Researcher: This site asks a binder to cover greasy helix surfaces and pair with an exposed strand edge, while accommodating the polar groups between them. The target is a transaldolase family protein from Vagococcus, possibly one domain of it.

Target sequence: MASIKQSHPETSLLATAIYSAEQMYLAALAGCQYIAPYVNRMQVAGIDPYEEIHLARTFIDQKDLTAQIMGASFKNTRQIKKSYQAGAHVTTVAPDVLKQMSTQTIVEQAIAQFEKDSRSLS

Starting minibinder: GTLYIKNEKAVYELVKLILKMKKGEMSSKDRKKFEKYFNEMLDEMAEYEDLQFILSKNKPPFDPIIKNGKPVGFKLGNFEIYAEDELQ

Predicted starting complex, target first:
Amino acid sequence: MASIKQSHPETSLLATAIYSAEQMYLAALAGCQYIAPYVNRMQVAGIDPYEEIHLARTFIDQKDLTAQIMGASFKNTRQIKKSYQAGAHVTTVAPDVLKQMSTQTIVEQAIAQFEKDSRSLS
Amino acid sequence: GTLYIKNEKAVYELVKLILKMKKGEMSSKDRKKFEKYFNEMLDEMAEYEDLQFILSKNKPPFDPIIKNGKPVGFKLGNFEIYAEDELQ
Repeated sequence: MASIKQSHPETSLLATAIYSAEQMYLAALAGCQYIAPYVNRMQVAGIDPYEEIHLARTFIDQKDLTAQIMGASFKNTRQIKKSYQAGAHVTTVAPDVLKQMSTQTIVEQAIAQFEKDSRSLS
Repeated sequence: GTLYIKNEKAVYELVKLILKMKKGEMSSKDRKKFEKYFNEMLDEMAEYEDLQFILSKNKPPFDPIIKNGKPVGFKLGNFEIYAEDELQ
């Protein structure tokens, strides 16, 4: 189920189809830059994806590893929110799930981040 | 990744609105216009198989792309989005 793929154009490693914190520990130790737990598929399989993400994030932080948890396999926006709350660094979002996200919330996030970026550059 | 969108009007209107976001100049009318064109673009994108955007809570979801002083497209996550007429 878990797989490791090299991404172009940089020689970074991506571990995909992750269903457990242990798989994420191993991928982080192997030097993967991105580790992709399959959140909705984990839930369907009876696994709590947010507990697994939390455990993996704690391990990564305690070991000062550079791996980033990239939540994947989202069915809805609640899964995205819960994944960030559990400690995911980034998410992969398909267009149909992106459309489910509140446009007002996305615009407000963009404005707030532009303001932060402006302060750091000016 | 790079995407070329057939709905060229939506892309150019969106980049104008993203520039207003960056300047802090978005009106309530602009927000409705953004929603209209953003949804039109996403409807076109729903036809693309295996398309995934990488988003982060710590980065702007959008960022304008300026070439030679002109807005030509925008970043959405890990993709640069352009109107199809920018392809040539």

Modeller: The structures and binding effects we discuss are model predictions, and experiments could disagree.

Researcher: What do binder changes F38K and L55F do together?

Modeller: They give a better predicted binder and become the baseline. In helix 2, F38 lay against target L98, whereas K38 hydrogen-bonds to the target's K99 backbone and touches I106. In strand 2, F55 keeps leucine's contacts with target T91 and V93, loses a backbone bond to Y84 and reaches L98. The ring may take over covering L98, but neither change can claim the gain alone.

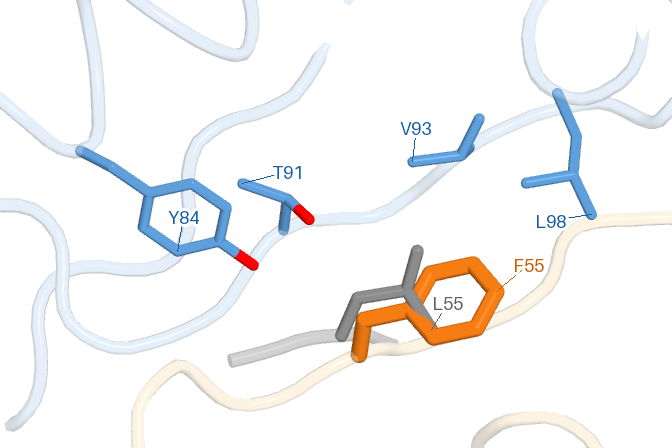
L55F near target Y84, T91, V93 and L98, with the old side chain gray, the new one orange and target residues blue. Throughout, dashed lines are the polar contacts of just the one model drawn; some don't hold up in repeat predictions, and the text doesn't count them.

Researcher: And S56A, next along that strand?

Modeller: It is predicted to be harmless, with no gain, so serine stays. Both residues only graze target Y84, H89 and V90, suggesting the hydroxyl contributes little.

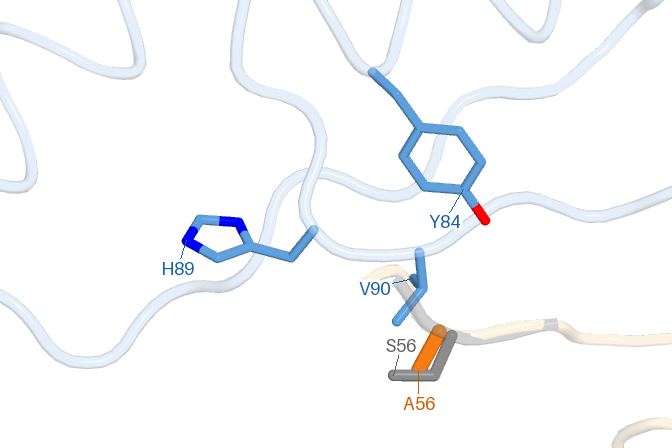
S56A beside target Y84, H89 and V90.

Researcher: What about K38M?

Modeller: That is predicted to weaken binding greatly. The lysine's contacts with target K99 and I106 vanish, and methionine finds no lasting partner. It is similarly long but lacks the amino group, so hydrogen bonding probably matters here.

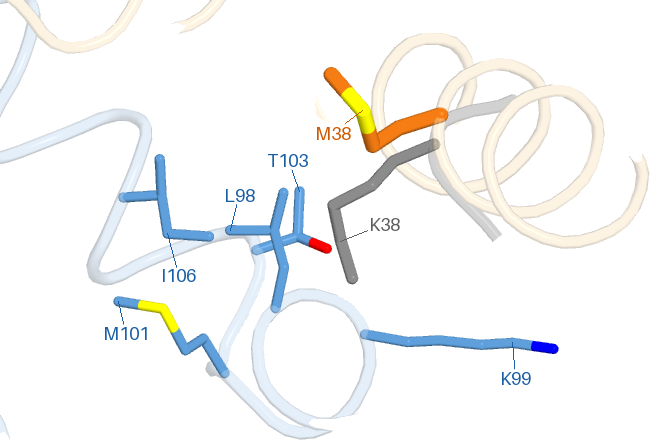
K38M with target L98, K99, M101, T103 and I106.

Researcher: How do F34M and L42A fare in helix 2?

Modeller: The variant is a far poorer predicted binder. F34 covered target T103 and V107, and L42 covered P95, L98 and K99. Now the binder cannot be placed reliably. Lost hydrophobic bulk is a plausible cause, though the changes aren't separated.

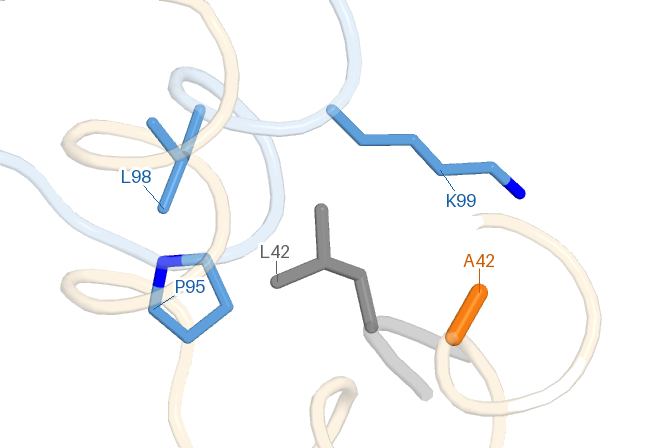
L42A laid onto the earlier pose, near target P95, L98 and K99.

Researcher: Suppose we add a hydroxyl with F55Y?

Modeller: It is predicted to be very harmful. Tyrosine keeps target T91 and L98, reaches M101 and adds backbone hydrogen bonds, including one to Y84, but leaves V93. The hydroxyl may be costly to bury in these greasy surroundings.

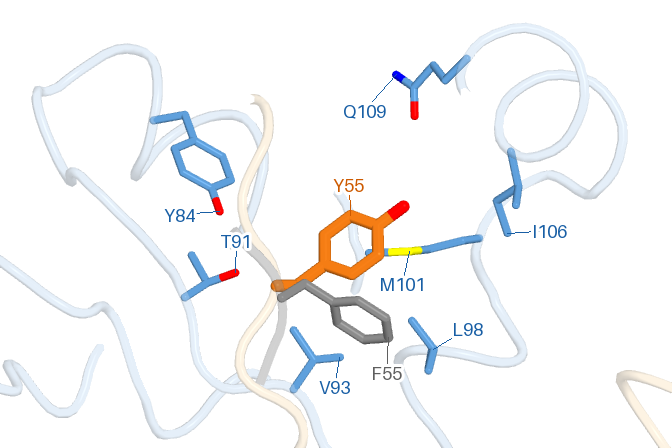
F55Y among target Y84, T91, V93, L98 and M101.

Researcher: And F55H?

Modeller: Histidine is also predicted to weaken binding, though less. It hydrogen-bonds to target Y84 and touches M101, but gives up V93 and L98, and binder L76 loses L98 too. Both polar rings seem to sacrifice useful hydrophobic contact, so phenylalanine stays.

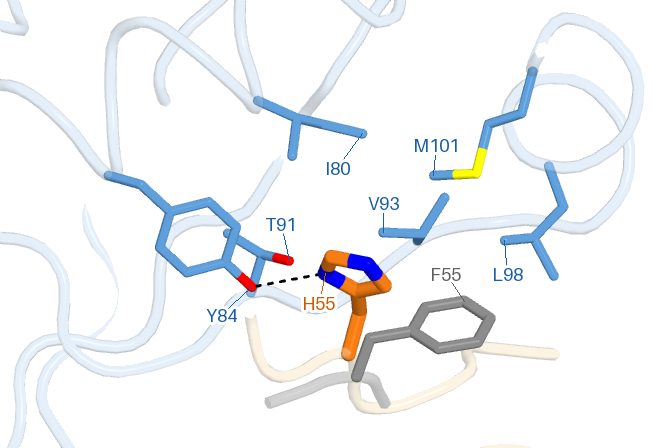
F55H among target Y84, T91, V93, L98 and M101.

Researcher: What of M45V in helix 2, with L51F in the following loop?

Modeller: Predicted binding is about the same, and neither is kept. Both original residues rested on target P95, which their replacements only brush. Some looseness there appears tolerable.

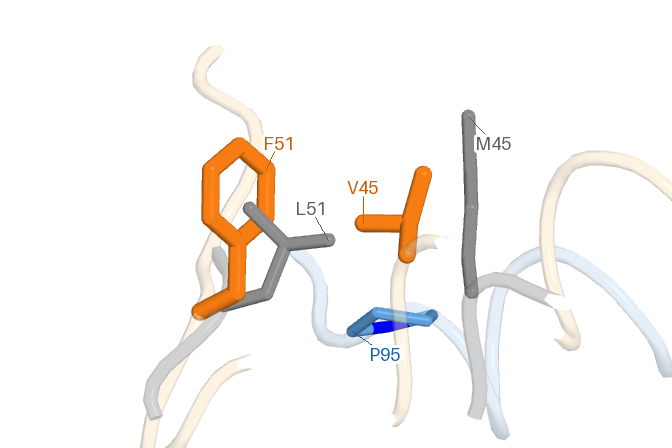
M45V and L51F around target P95.

Researcher: What happens with M26F, in the loop between the helices?

Modeller: It is predicted to strengthen binding and joins the baseline. Both side chains touch target V107, but a rigid ring may cover that nonpolar surface better. Elsewhere, binder R31 gains target Q104, while binder K38 loses its bond to K99.

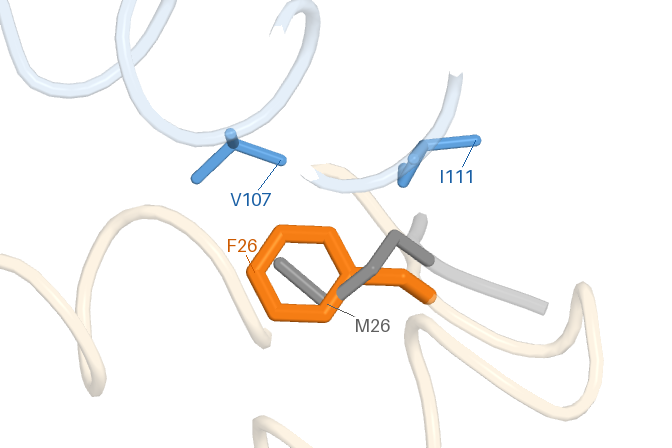
M26F near target V107 and I111.

Researcher: And F26H with F53M?

Modeller: This is a much poorer predicted binder, with no dependable placement. F26 covered target V107, while F53 in strand 2 paired with the target's V93 backbone and lay against P95. Added polarity at 26 or the lost ring at 53 could be responsible.

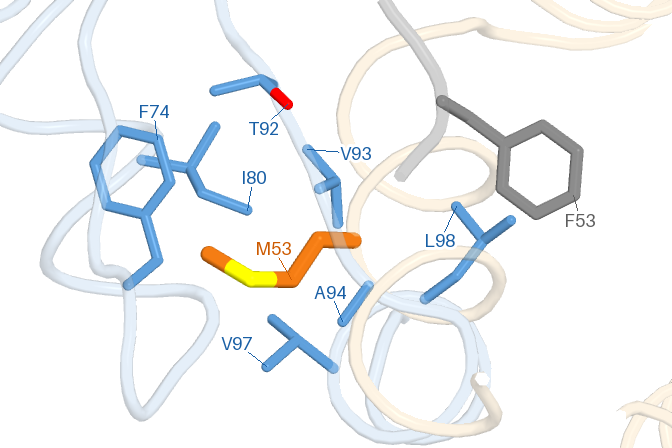
F53M laid onto the earlier pose, near target V93, A94 and L98.

Researcher: How about R31L in helix 2, with Y48I in a loop?

Modeller: The pair is predicted to be helpful and becomes the baseline. Arginine touched target Q104, whereas leucine spans T103, Q104 and V107, and binder E35 and K38 gain hydrogen bonds to T103. Neither residue at 48 holds a target contact. Leucine plausibly suits this partly nonpolar patch, but its effect isn't isolated.

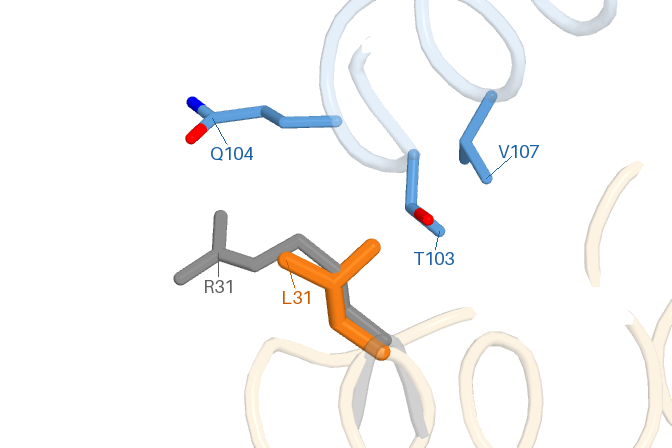
R31L against target T103, Q104 and V107.

Researcher: What do F26L and L42I do?

Modeller: They are predicted to weaken binding, although L26 still meets target V107 and I42 still meets P95, L98 and K99. Binder I18 and M21 lose target F114, and M21 also loses I111. Altered shapes may shift helix 1 away, and new backbone bonds elsewhere apparently don't compensate.

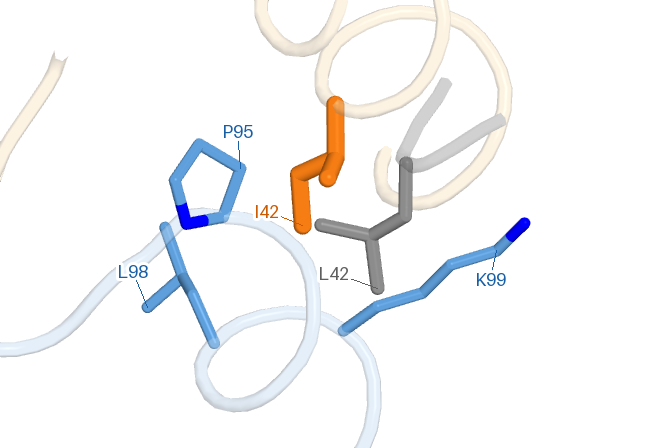
L42I beside target P95, L98 and K99.

Researcher: And D63M in strand 3?

Modeller: Predicted binding holds steady, so aspartate stays. Either residue touches target F114, and binder F26 gains target I111. A greasier neighbor for F114 seems to offer nothing extra here.

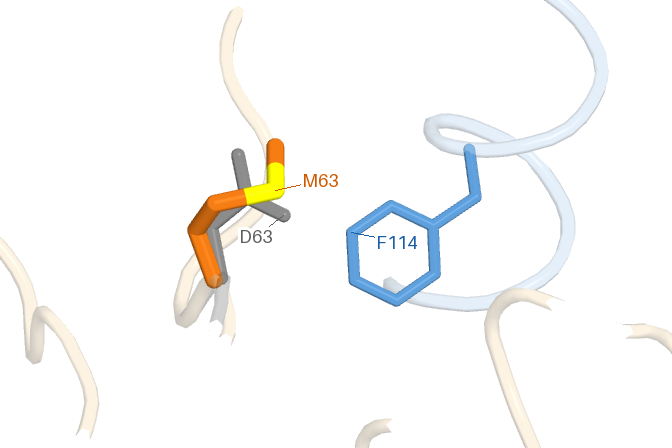
D63M next to target F114.

Researcher: What about F34V with D63S?

Modeller: They are predicted to be harmless but bring no benefit, and aren't kept. V34 retains target T103 and loses V107, S63 only skims F114, and binder K38 loses its T103 bond. Binder F26 gains target I111, perhaps offsetting those losses.

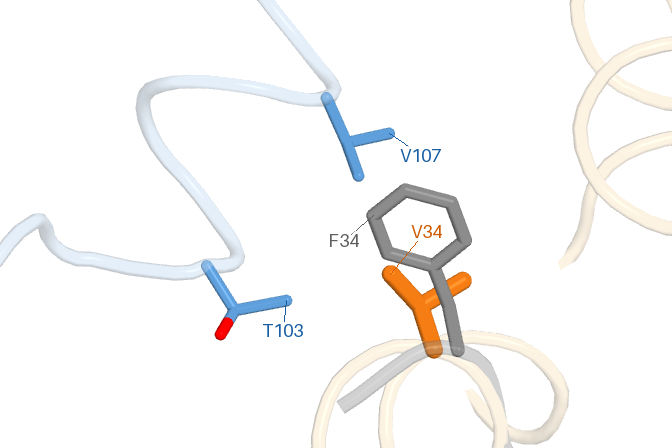
F34V near target T103 and V107.

Researcher: How does N39L in helix 2 fare?

Modeller: It leaves predicted binding essentially unchanged and is set aside. Leucine lies along target K99 as asparagine did, while binder K38 gains a bond to the target's M101 backbone and nestles less against T103.

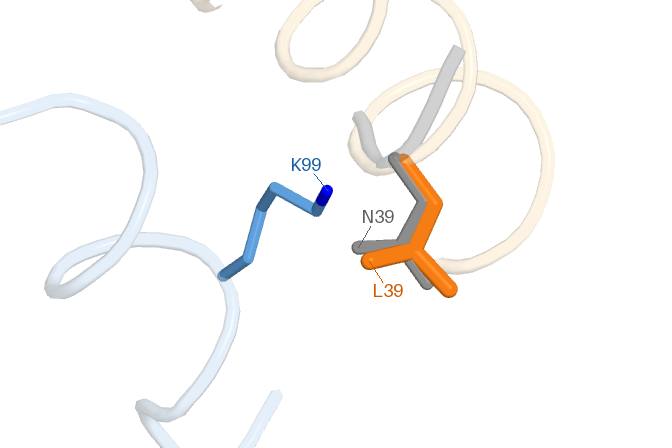
N39L alongside target K99.

Researcher: And M45Y together with D63M?

Modeller: That is predicted to be severely harmful. The original residues touched target P95 and F114 respectively, but the variant has no trustworthy placement. Since D63M alone was neutral, tyrosine is the likely cause, perhaps crowding P95.

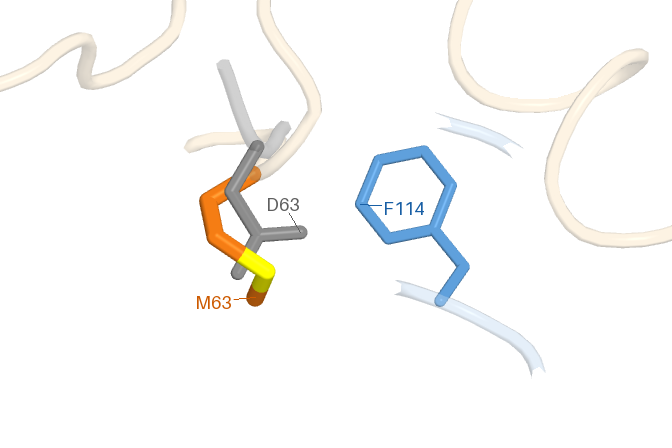
D63M laid onto the earlier pose, beside target F114.

Researcher: What about N39Y with the loop change K59R?

Modeller: The variant is neither a better nor a poorer predicted binder, so the baseline stands. Y39 keeps target K99 and adds a hydrogen bond to its backbone, while R59, like lysine, hardly reaches target Q113. Position 39 seems permissive, and an extra bond need not help.

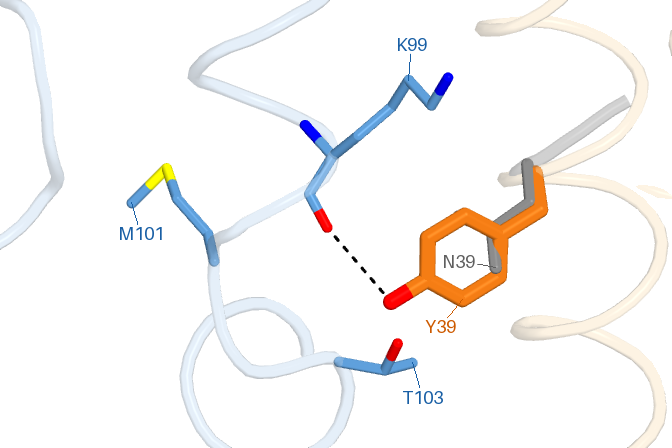
N39Y near target K99, M101 and T103.

Researcher: And S56G with K57Y, where strand 2 ends?

Modeller: They make a poorer predicted binder. Position 56 still only grazes the target, and Y57 meets target Y84 as lysine did. Binder D63 loses target F114 while F26 gains I111. The contacts don't clearly explain the decline, though glycine might loosen the strand.

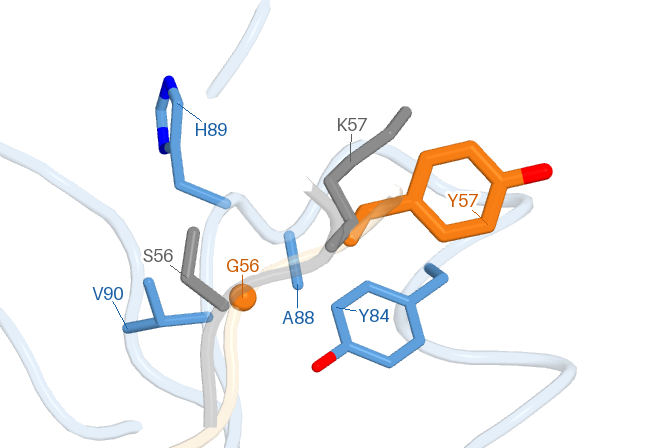
S56G and K57Y near target Y84, A88, H89 and V90.

Researcher: What do K38V and F62V do?

Modeller: They are predicted to weaken binding sharply. V38 loses the bond to target T103 and finds no replacement. In strand 3, V62 loses target I106 and only brushes A110 and F114. Binder E35 also loses its T103 bond, and N39 and L42 shed contacts. Both valines may be too short, and the loss at 38 echoes K38M.

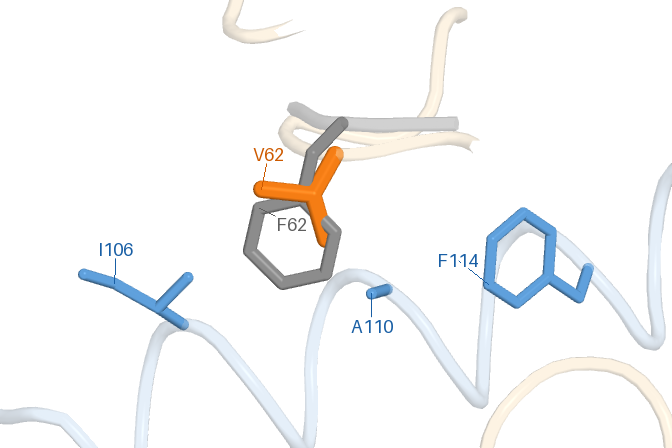
F62V near target I106, A110 and F114.

Researcher: Which design comes out best overall?

Modeller: The one carrying M26F, R31L, F38K, Y48I and L55F. It is a far better predicted binder than the start, with a confidently modelled interface.

Final sequence: GTLYIKNEKAVYELVKLILKMKKGEFSSKDLKKFEKYKNEMLDEMAEIEDLQFIFSKNKPPFDPIIKNGKPVGFKLGNFEIYAEDELQ

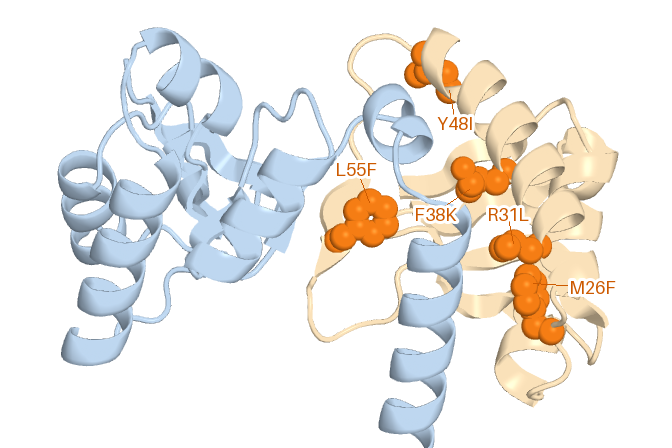
The final complex, with the target pale blue, the binder pale orange and side chains differing from the start as orange spheres.

Researcher: What does this target want from a binder?

Modeller: The predictions favor hydrophobic cover at two patches. Binder F26, L31 and F34 surround target V107, with I18, M21 and F62 extending the cover toward A110 and F114. Binder L42, M45, F53 and F55 cover target P95, L98 and V93, while the backbones of 53 and 55 pair with the target strand. Between the patches, they favor a long hydrogen-bond donor, K38, near target T103.

Positions 39 and 63 look tolerant, and 34 accepts valine in the pairing tried. The predictions argue against polar rings at 55, nonpolar replacements for K38 and probably tyrosine at 45. Replacing F26, L42, F53 or F62 also looks risky, though that evidence comes only from paired changes.